# Editing a minibinder against a Fibrobacter ASCH domain-containing protein

The surface covered by the binder, on an ASCH domain-containing protein from Fibrobacter, had a helical side and a side made of strands and loops. The helices presented aromatic and leucine side chains bordered by charged residues, while the strands and loops offered more hydrophobic groups and exposed backbone. The 94-residue minibinder laid helix 1 across both sides, with helix 2 against the helical side and helix 4 against the other.

Target sequence: MQGKPSHYFVIRSPYVQLVLTGVKTFEWRTNAKMFANKRLAVAVSKSRAHEDDLQNDIAKWEKLWSKFLKKATAKDRETALAKLKRNRAKAEKLFDKTNGCGMIIGEIVTGDVATYEGLLGVPVLEFKLWPESEWMESPGGLGVRHMPERTGE

Starting binder sequence: GRDGEPVRLTDEQLYRLRAIFMNTFYVAERSGASDELIDAISDTYAAILRAASAAEARRLFARLQELVREEGTPAEVSLVDQARRYYESIARAS

This is the structural model for those sequences.
């Protein structure tokens, strides 16, 4: 039986909602090595984002997906774009519900470190939003941190 | 799995493979890779989905690995290696 991840890290809105719905598949981090090849819980930062930030980043990722899928078979392209549209809708709803909430709400699986012009990042290989009953308050903080213990009431 | 047959991908497996290739494409574009390399990433993804056998798909991966080693960044090399390792895990389980 597989329990919750042993560690978490914090992502700001709107990026966290895009990662946990599969719209955004790459996470840039200065300390990417500590994030690589791990199963990590994901907390939403207490910093709130504007709806425009969400829509701008959605448009960026949709454009990238469309460019990448241009060479795919018509069937694969149609299927992938339909799924992206559904995932976008999920991201929008999740943003409305969780923007700035400060909660650990899901988990991801990451791949190897990638570098670009001094920036580091990791691909997001799997994502999962937890049922709301399993969400827990995030202690916050930078980097990869141990999951909080669930305290008594 | 049987090398002479196409590898069938579940929806989840297809998503993960697609995500790795899309990330490779993303890194390549941001790093100013040539149009030839950018096209090769997308073309190889599409060709692997059409491959008649796992053996054909492996040859396609090998060619892309060679190209990113020659023309790409370490990030693209790593991402293509990840995609191949993942594909091999699926093919072996088949």
């Amino acid at each position: 039986m597989q329990g919750k991840p042993s560690h978490y890290f914090v992502i700001r809105s709107p990026y966290v909602q895009l990662v946990l719905t599969g719209v955004k598949t790459f996470e840039w981090r200065t300390n990417a090595k500590m994030f690589a090849n791990k199963r990590l819980a994901v907390a939403v930062s207490k910093s709130r984002a504007h709806e425009d930030d969400l829509q701008n980043d959605i448009a960026k990722w949709e454009k990238l997906w469309s460019k990448f899928l241009k060479k795919a078979t018509a069937k694969d392209r149609e299927t992938a774009l339909a799924k992206l549209k559904r995932n976008r809708a999920k991201a929008e709803k999740l943003f409305d519900k969780t923007n700035g909430c400060g909660m650990i709400i899901g988990e991801i699986v990451t791949g190897d470190v990638a570098t670009y012009e001094g920036l580091l990042g990791v691909p997001v290989l799997e994502f999962k939003l937890w049922p709301e009953s399993e969400w827990m308050e995030s202690p916050g903080g930078l980097g990869v941190r141990h999951m909080p213990e669930r305290t008594g009431e | 799995g049987r090398d002479g047959e196409p590898v069938r991908l579940t929806d989840e497996q297809l998503y993960r493979l697609r995500a790795i290739f899309m990330n490779t494409f993303y890194v390549a574009e941001r790093s100013g890779a040539s149009d030839e390399l950018i096209d090769a990433i997308s073309d190889t993804y599409a060709a692997i989905l059409r491959a008649a056998s796992a053996a054909e798909a492996r040859r396609l991966f090998a060619r892309l690995q060679e190209l990113v080693r020659e023309e790409g960044t370490p990030a693209e090399v790593s991402l293509v290696d990840q995609a191949r390792r993942y594909y091999e895990s699926i093919a072996r389980a088949s």

Nothing was measured at the bench: every structure and every outcome was a computed prediction. Each variant was made from the best design at that point, called the parent sequence, and compared with it. All edits were to the binder.

1. Entry for Y15R with S42E. Predicted outcome: loss of affinity. In helix 1, Y15 had rested against target G22 and F127 and hydrogen-bonded to the G22 backbone, whereas arginine kept only F127. In helix 2, E42 still touched target K71 and also reached K70. Binder Y26 lost its hydrogen bond to target W28. The missing tyrosine was a plausible cause, although the edits were not tested separately.

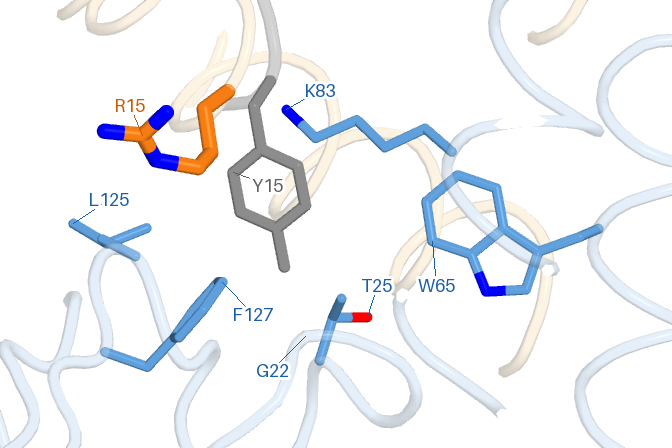
Y15R, with the old side chain in gray, the new one in orange, and target residues including G22, W65 and F127 in blue. The close-ups each come from a single predicted structure, whose polar contacts are dashed; only those that persist from model to model count as bonds in the text.

2. With A46I and R50V in place, the binder was predicted to roughly match the parent sequence. In helix 2, A46 had only grazed target K71 and A72, and the larger isoleucine settled against L69 and A72. Position 50 exchanged target T73 for D76. Elsewhere, binder D11 gained a salt bridge to target K83, but binder N23 lost its hydrogen bonds to target T25. Gains and losses may have cancelled, and the edits were not kept.

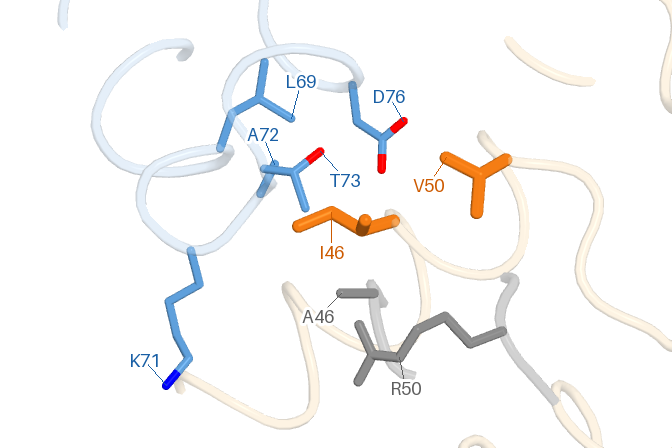
A46I and R50V beside target L69, K71, A72, T73 and D76.

3. M22E and Q82G together strongly disfavored binding in the prediction. M22, in helix 1, had sat among target W61, L64, W65 and F68, and Q82, in helix 4, had hydrogen-bonded to the backbone of target D112. The variant could not be placed on the target with any confidence. Burying a carboxylate in that hydrophobic cluster was probably costly, but glycine could also have weakened helix 4.

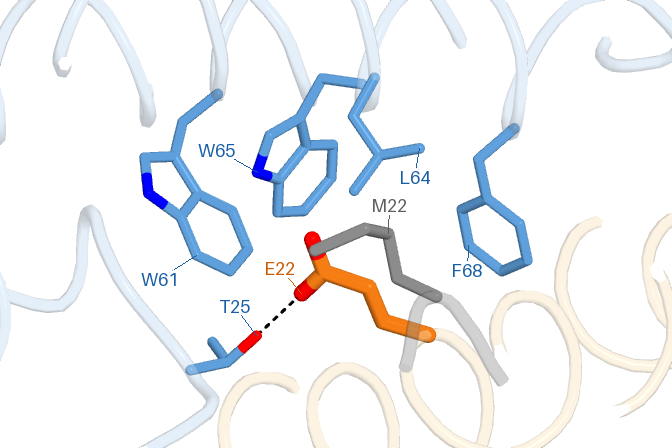
M22E among target T25, W61, L64, W65 and F68.

4. Variant Y26N behaved as an improved binder in the calculation. The helix 1 tyrosine had contacted target F26, W28, W61 and L64, with a hydrogen bond to W28, while asparagine merely brushed L64. Earlier in the helix, binder Y15 gained target L84, binder A19 gained target W65, and binder R16 bonded to the target F127 backbone. Removing the bulky ring may have let the helix seat better. Y26N was carried into the parent sequence.

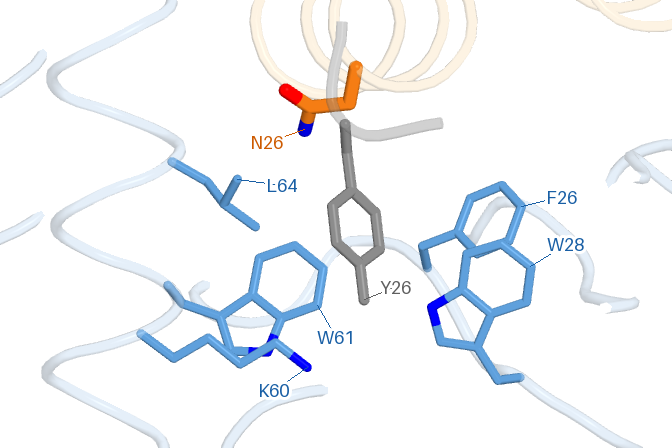
Y26N facing target F26, W28, K60, W61 and L64.

5. Entry for Y15E with R18M. Predicted outcome: a large loss of affinity. Y15 had by then been touching target G22, W65, K83, L84, N87 and F127, and glutamate reached only K83, forming a salt bridge. One turn along, M18 preserved the contacts with target W65 and A80 but could not keep the arginine's salt bridge to D76. The new ion pair seemed a poor substitute for a well-surrounded ring, though either edit could have contributed.

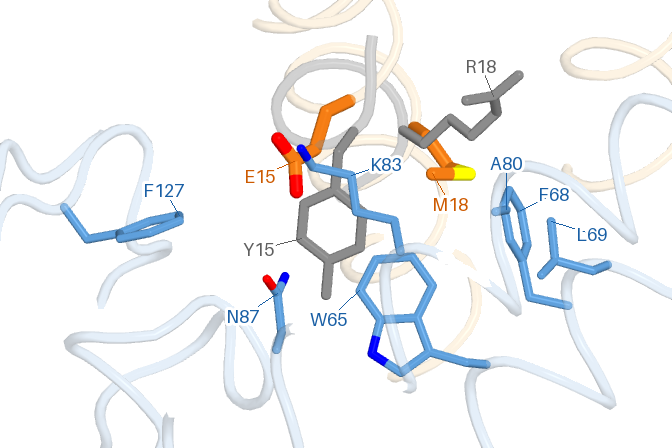
Y15E and R18M with target residues including W65, A80, K83, N87 and F127.

6. With E12W and R16L in place, the modelled binder fell far short of the parent sequence. Near the start of helix 1, E12 had formed a salt bridge with target K83, and R16 had lain against target F127 and bonded to its backbone. No reliable arrangement of the complex emerged for the variant. Two hydrophobic replacements presumably removed polar links that positioned this end of the helix.

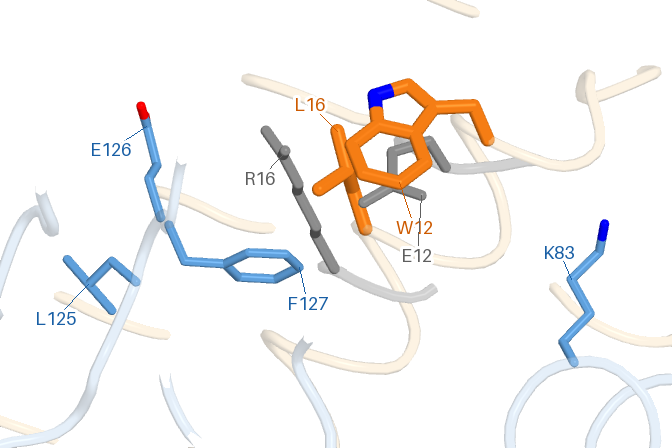
E12W and R16L near target K83, L125, E126 and F127.

7. G1A and D43E together strongly favored predicted binding. Position 1, in the terminal loop, had no consistent target contact before or after. In helix 2, D43 no longer held the salt bridge to target K71 seen in the starting design. E43 restored it and lay against the lysine, which binder D39 now pressed against too. Glutamate's extra methylene offered a likely explanation, but no variant isolated it from G1A. Both edits joined Y26N in the parent sequence.

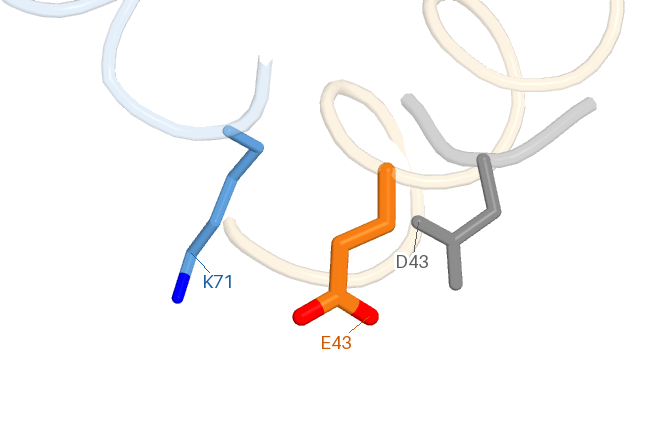
D43E beside target K71.

8. Variant I20V was computed to bind about as well as the parent sequence. Both branched side chains rested on target L125 from helix 1, suggesting that this hydrophobic contact tolerated one carbon fewer. In helix 4, binder R85 gained a salt bridge to target D112 and binder Y86 bonded to the target L125 backbone, without a clear net benefit. I20 was retained.

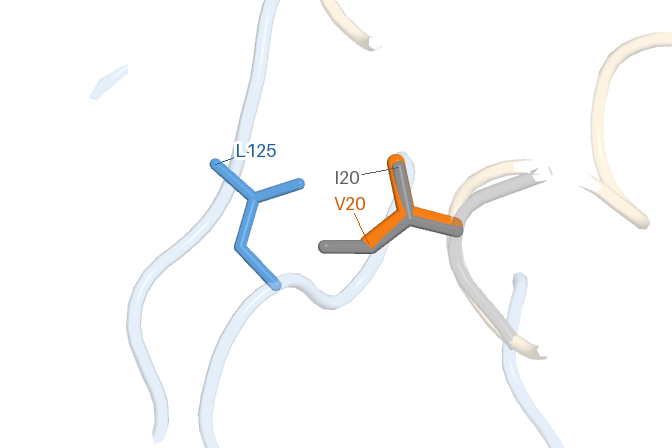
I20V beside target L125.

9. Entry for R16K. Predicted outcome: essentially no change in affinity. Lysine preserved the helix 1 contacts with target E126 and F127, including the E126 salt bridge, and gave up the hydrogen bond to the F127 backbone. A long, positively charged side chain therefore seemed sufficient here, even without that bond. The parent sequence kept R16.

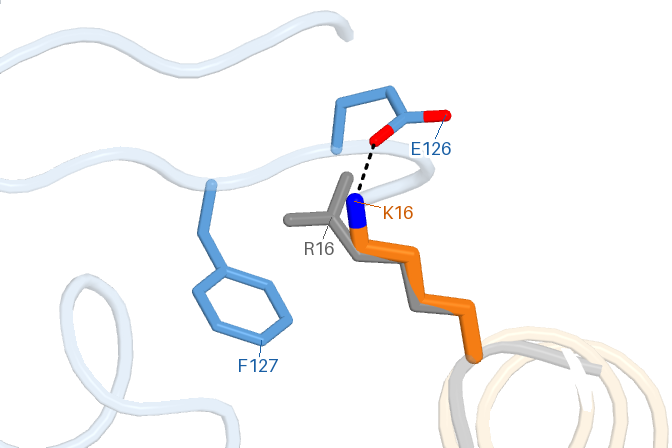
R16K alongside target E126 and F127.

10. With I48L in place, the binder was predicted to underperform the parent sequence. Neither residue at this helix 2 position made lasting contact with the target, yet the binder shifted on the surface. Binder E12 lost its salt bridge to target K83, and binder Y15 gave up target W65 and the G22 backbone bond while gaining T25 and L125. Direct contacts at position 48 did not explain the result; altered packing inside the binder was one possibility.

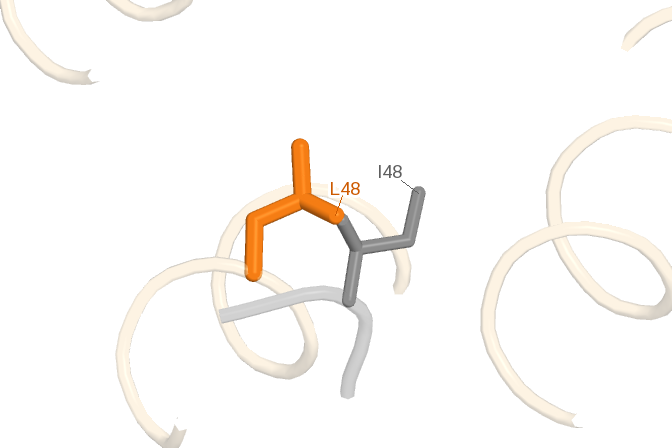
I48L, with no target residue near enough to be drawn.

11. A19L and E43R together heavily disfavored modelled binding. In helix 1, A19 had fitted against target T25 and W65, whereas leucine touched T25, L125 and F127, and neighboring binder I20 lost target L125. In helix 2, R43 had no stable contact where glutamate had paired with target K71. Crowding at position 19 and charge repulsion at position 43 were both reasonable readings.

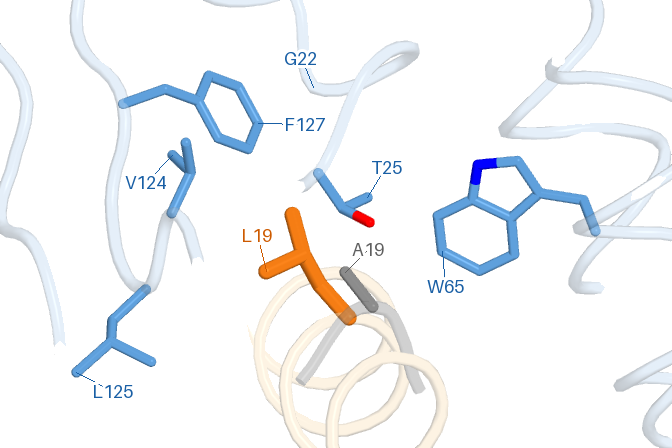
A19L among target G22, T25, W65, V124, L125 and F127.

12. Variant A19H behaved as a severely compromised binder in the prediction. Histidine kept target T25 and W65 and added V124, including a hydrogen bond to its backbone, while binder S31 lost target Y116 farther along the helix. The added contacts did not account for the decline. Taken with the leucine variant, this single edit suggested that position 19 lay too close to the target to accept bulk.

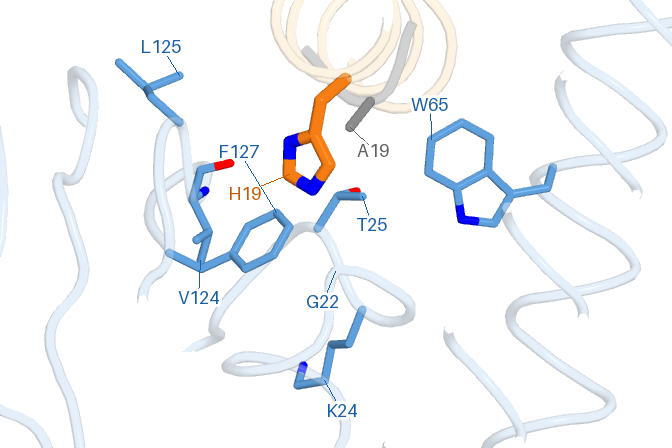
A19H with target residues including T25, W65, V124 and L125.

13. Entry for F21Y with S31H. Predicted outcome: a large loss of affinity. Both helix 1 positions kept their partners, target F68 for position 21 and target Y116 for position 31. The binder nevertheless moved, breaking the salt bridge from its E12 to target K83 and the bond from its Y15 to target G22. The added hydroxyl or the larger imidazole may have forced the shift, but the local contacts did not distinguish them.

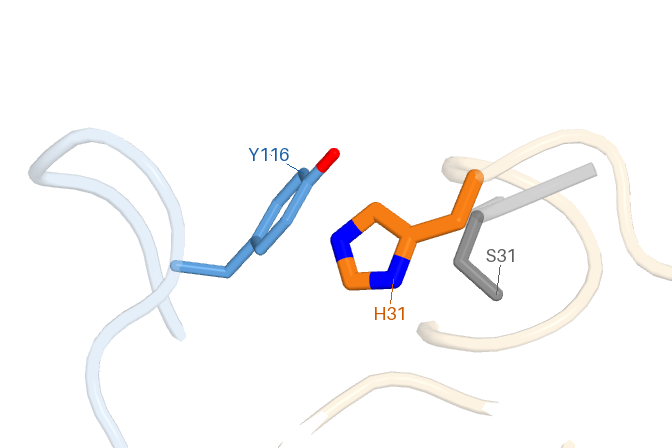
S31H beside target Y116.

14. With Y15Q and S78Q in place, the binder was expected to bind far more weakly than the parent sequence. Y15 had hydrogen-bonded to target N87 and the G22 backbone while lying against W65, K83 and L84. Glutamine managed only a hydrogen bond to target K83 and contact with F127. In helix 4, position 78 skimmed target D112 and V113 both before and after. Suspicion again fell on the lost ring, though it was never removed alone.

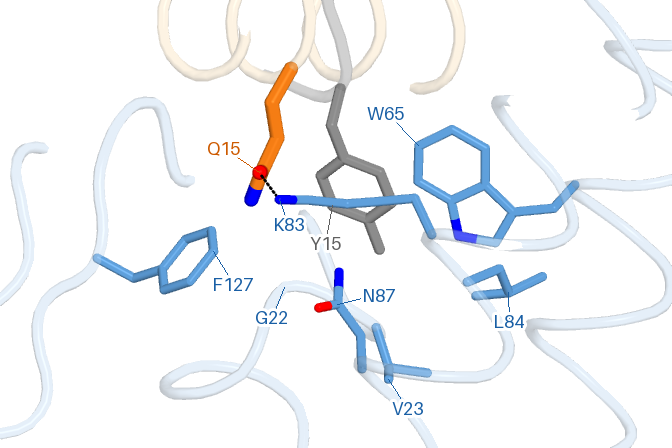
Y15Q among target residues including G22, W65, K83, L84, N87 and F127.

15. E12K, near the start of helix 1, was predicted to disfavor binding. Glutamate had paired with target K83, and lysine paired with target E126 instead. The binder shifted, and its Y15 lost target W65, K83 and the G22 backbone bond while gaining T25, L125 and F127. The original salt bridge may thus have mattered for where it held the helix, which a bridge to another partner could not reproduce.

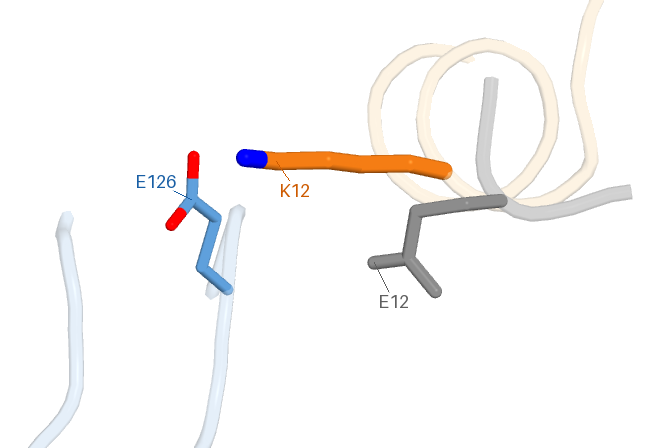
E12K near target E126, with the old binder superposed on the new pose.

16. Variant L79K behaved as a much poorer binder in the calculation. The helix 4 leucine had leaned on target A114, and lysine kept that contact while adding a hydrogen bond to the D112 backbone. In helix 1, binder N26 gained target Y116, but binder M22 and F25 lost target L64, and binder N23 lost target F26. The new polar contacts apparently came at the expense of central hydrophobic packing.

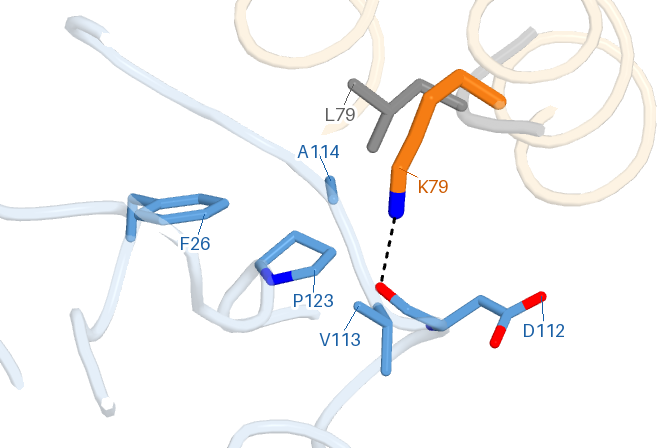
L79K with target F26, D112, V113, A114 and P123.

The best design was variant 7, carrying G1A, Y26N and D43E. It was predicted to bind far better than the starting design, and its interface was modelled with confidence.

Final binder sequence: ARDGEPVRLTDEQLYRLRAIFMNTFNVAERSGASDELIDAISETYAAILRAASAAEARRLFARLQELVREEGTPAEVSLVDQARRYYESIARAS

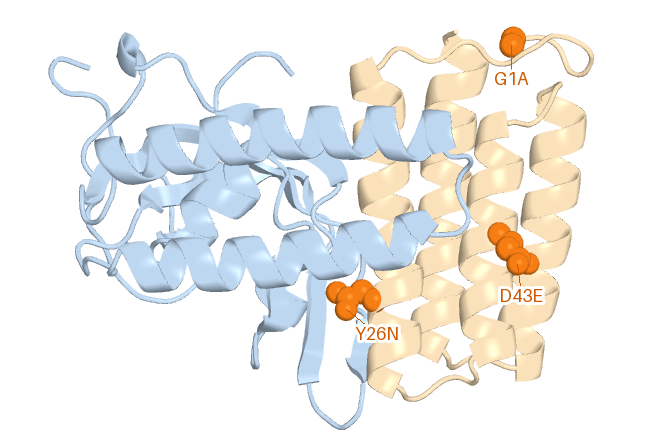
The final complex, with the target in pale blue, the binder in pale orange, and the side chains changed by G1A, Y26N and D43E as orange spheres.

The predictions favored an interface carried by binder helix 1. Tyrosine suited position 15, where it combined ring packing on target W65, K83 and L84 with hydrogen bonds to G22 and N87. Hydrophobic M22 suited the target's W61, L64, W65 and F68 cluster, although the evidence for both positions came from paired edits. Small size was favored at binder position 19, and asparagine was preferred to tyrosine at 26. Position 20 accepted isoleucine or valine against target L125.

Around that center, the predictions favored complementary charges: glutamate at binder position 12 for target K83, arginine or lysine at 16 for target E126, and probably glutamate at 43 for target K71. They argued against bulk at binder position 19, charge at 22, lysine at 79, reversed charge at 12 or 43, and enlarging 21 and 31 together. Even leucine for isoleucine at 48, away from direct contact, was disfavored. Keeping helix 1 well seated appeared to matter more than adding contacts.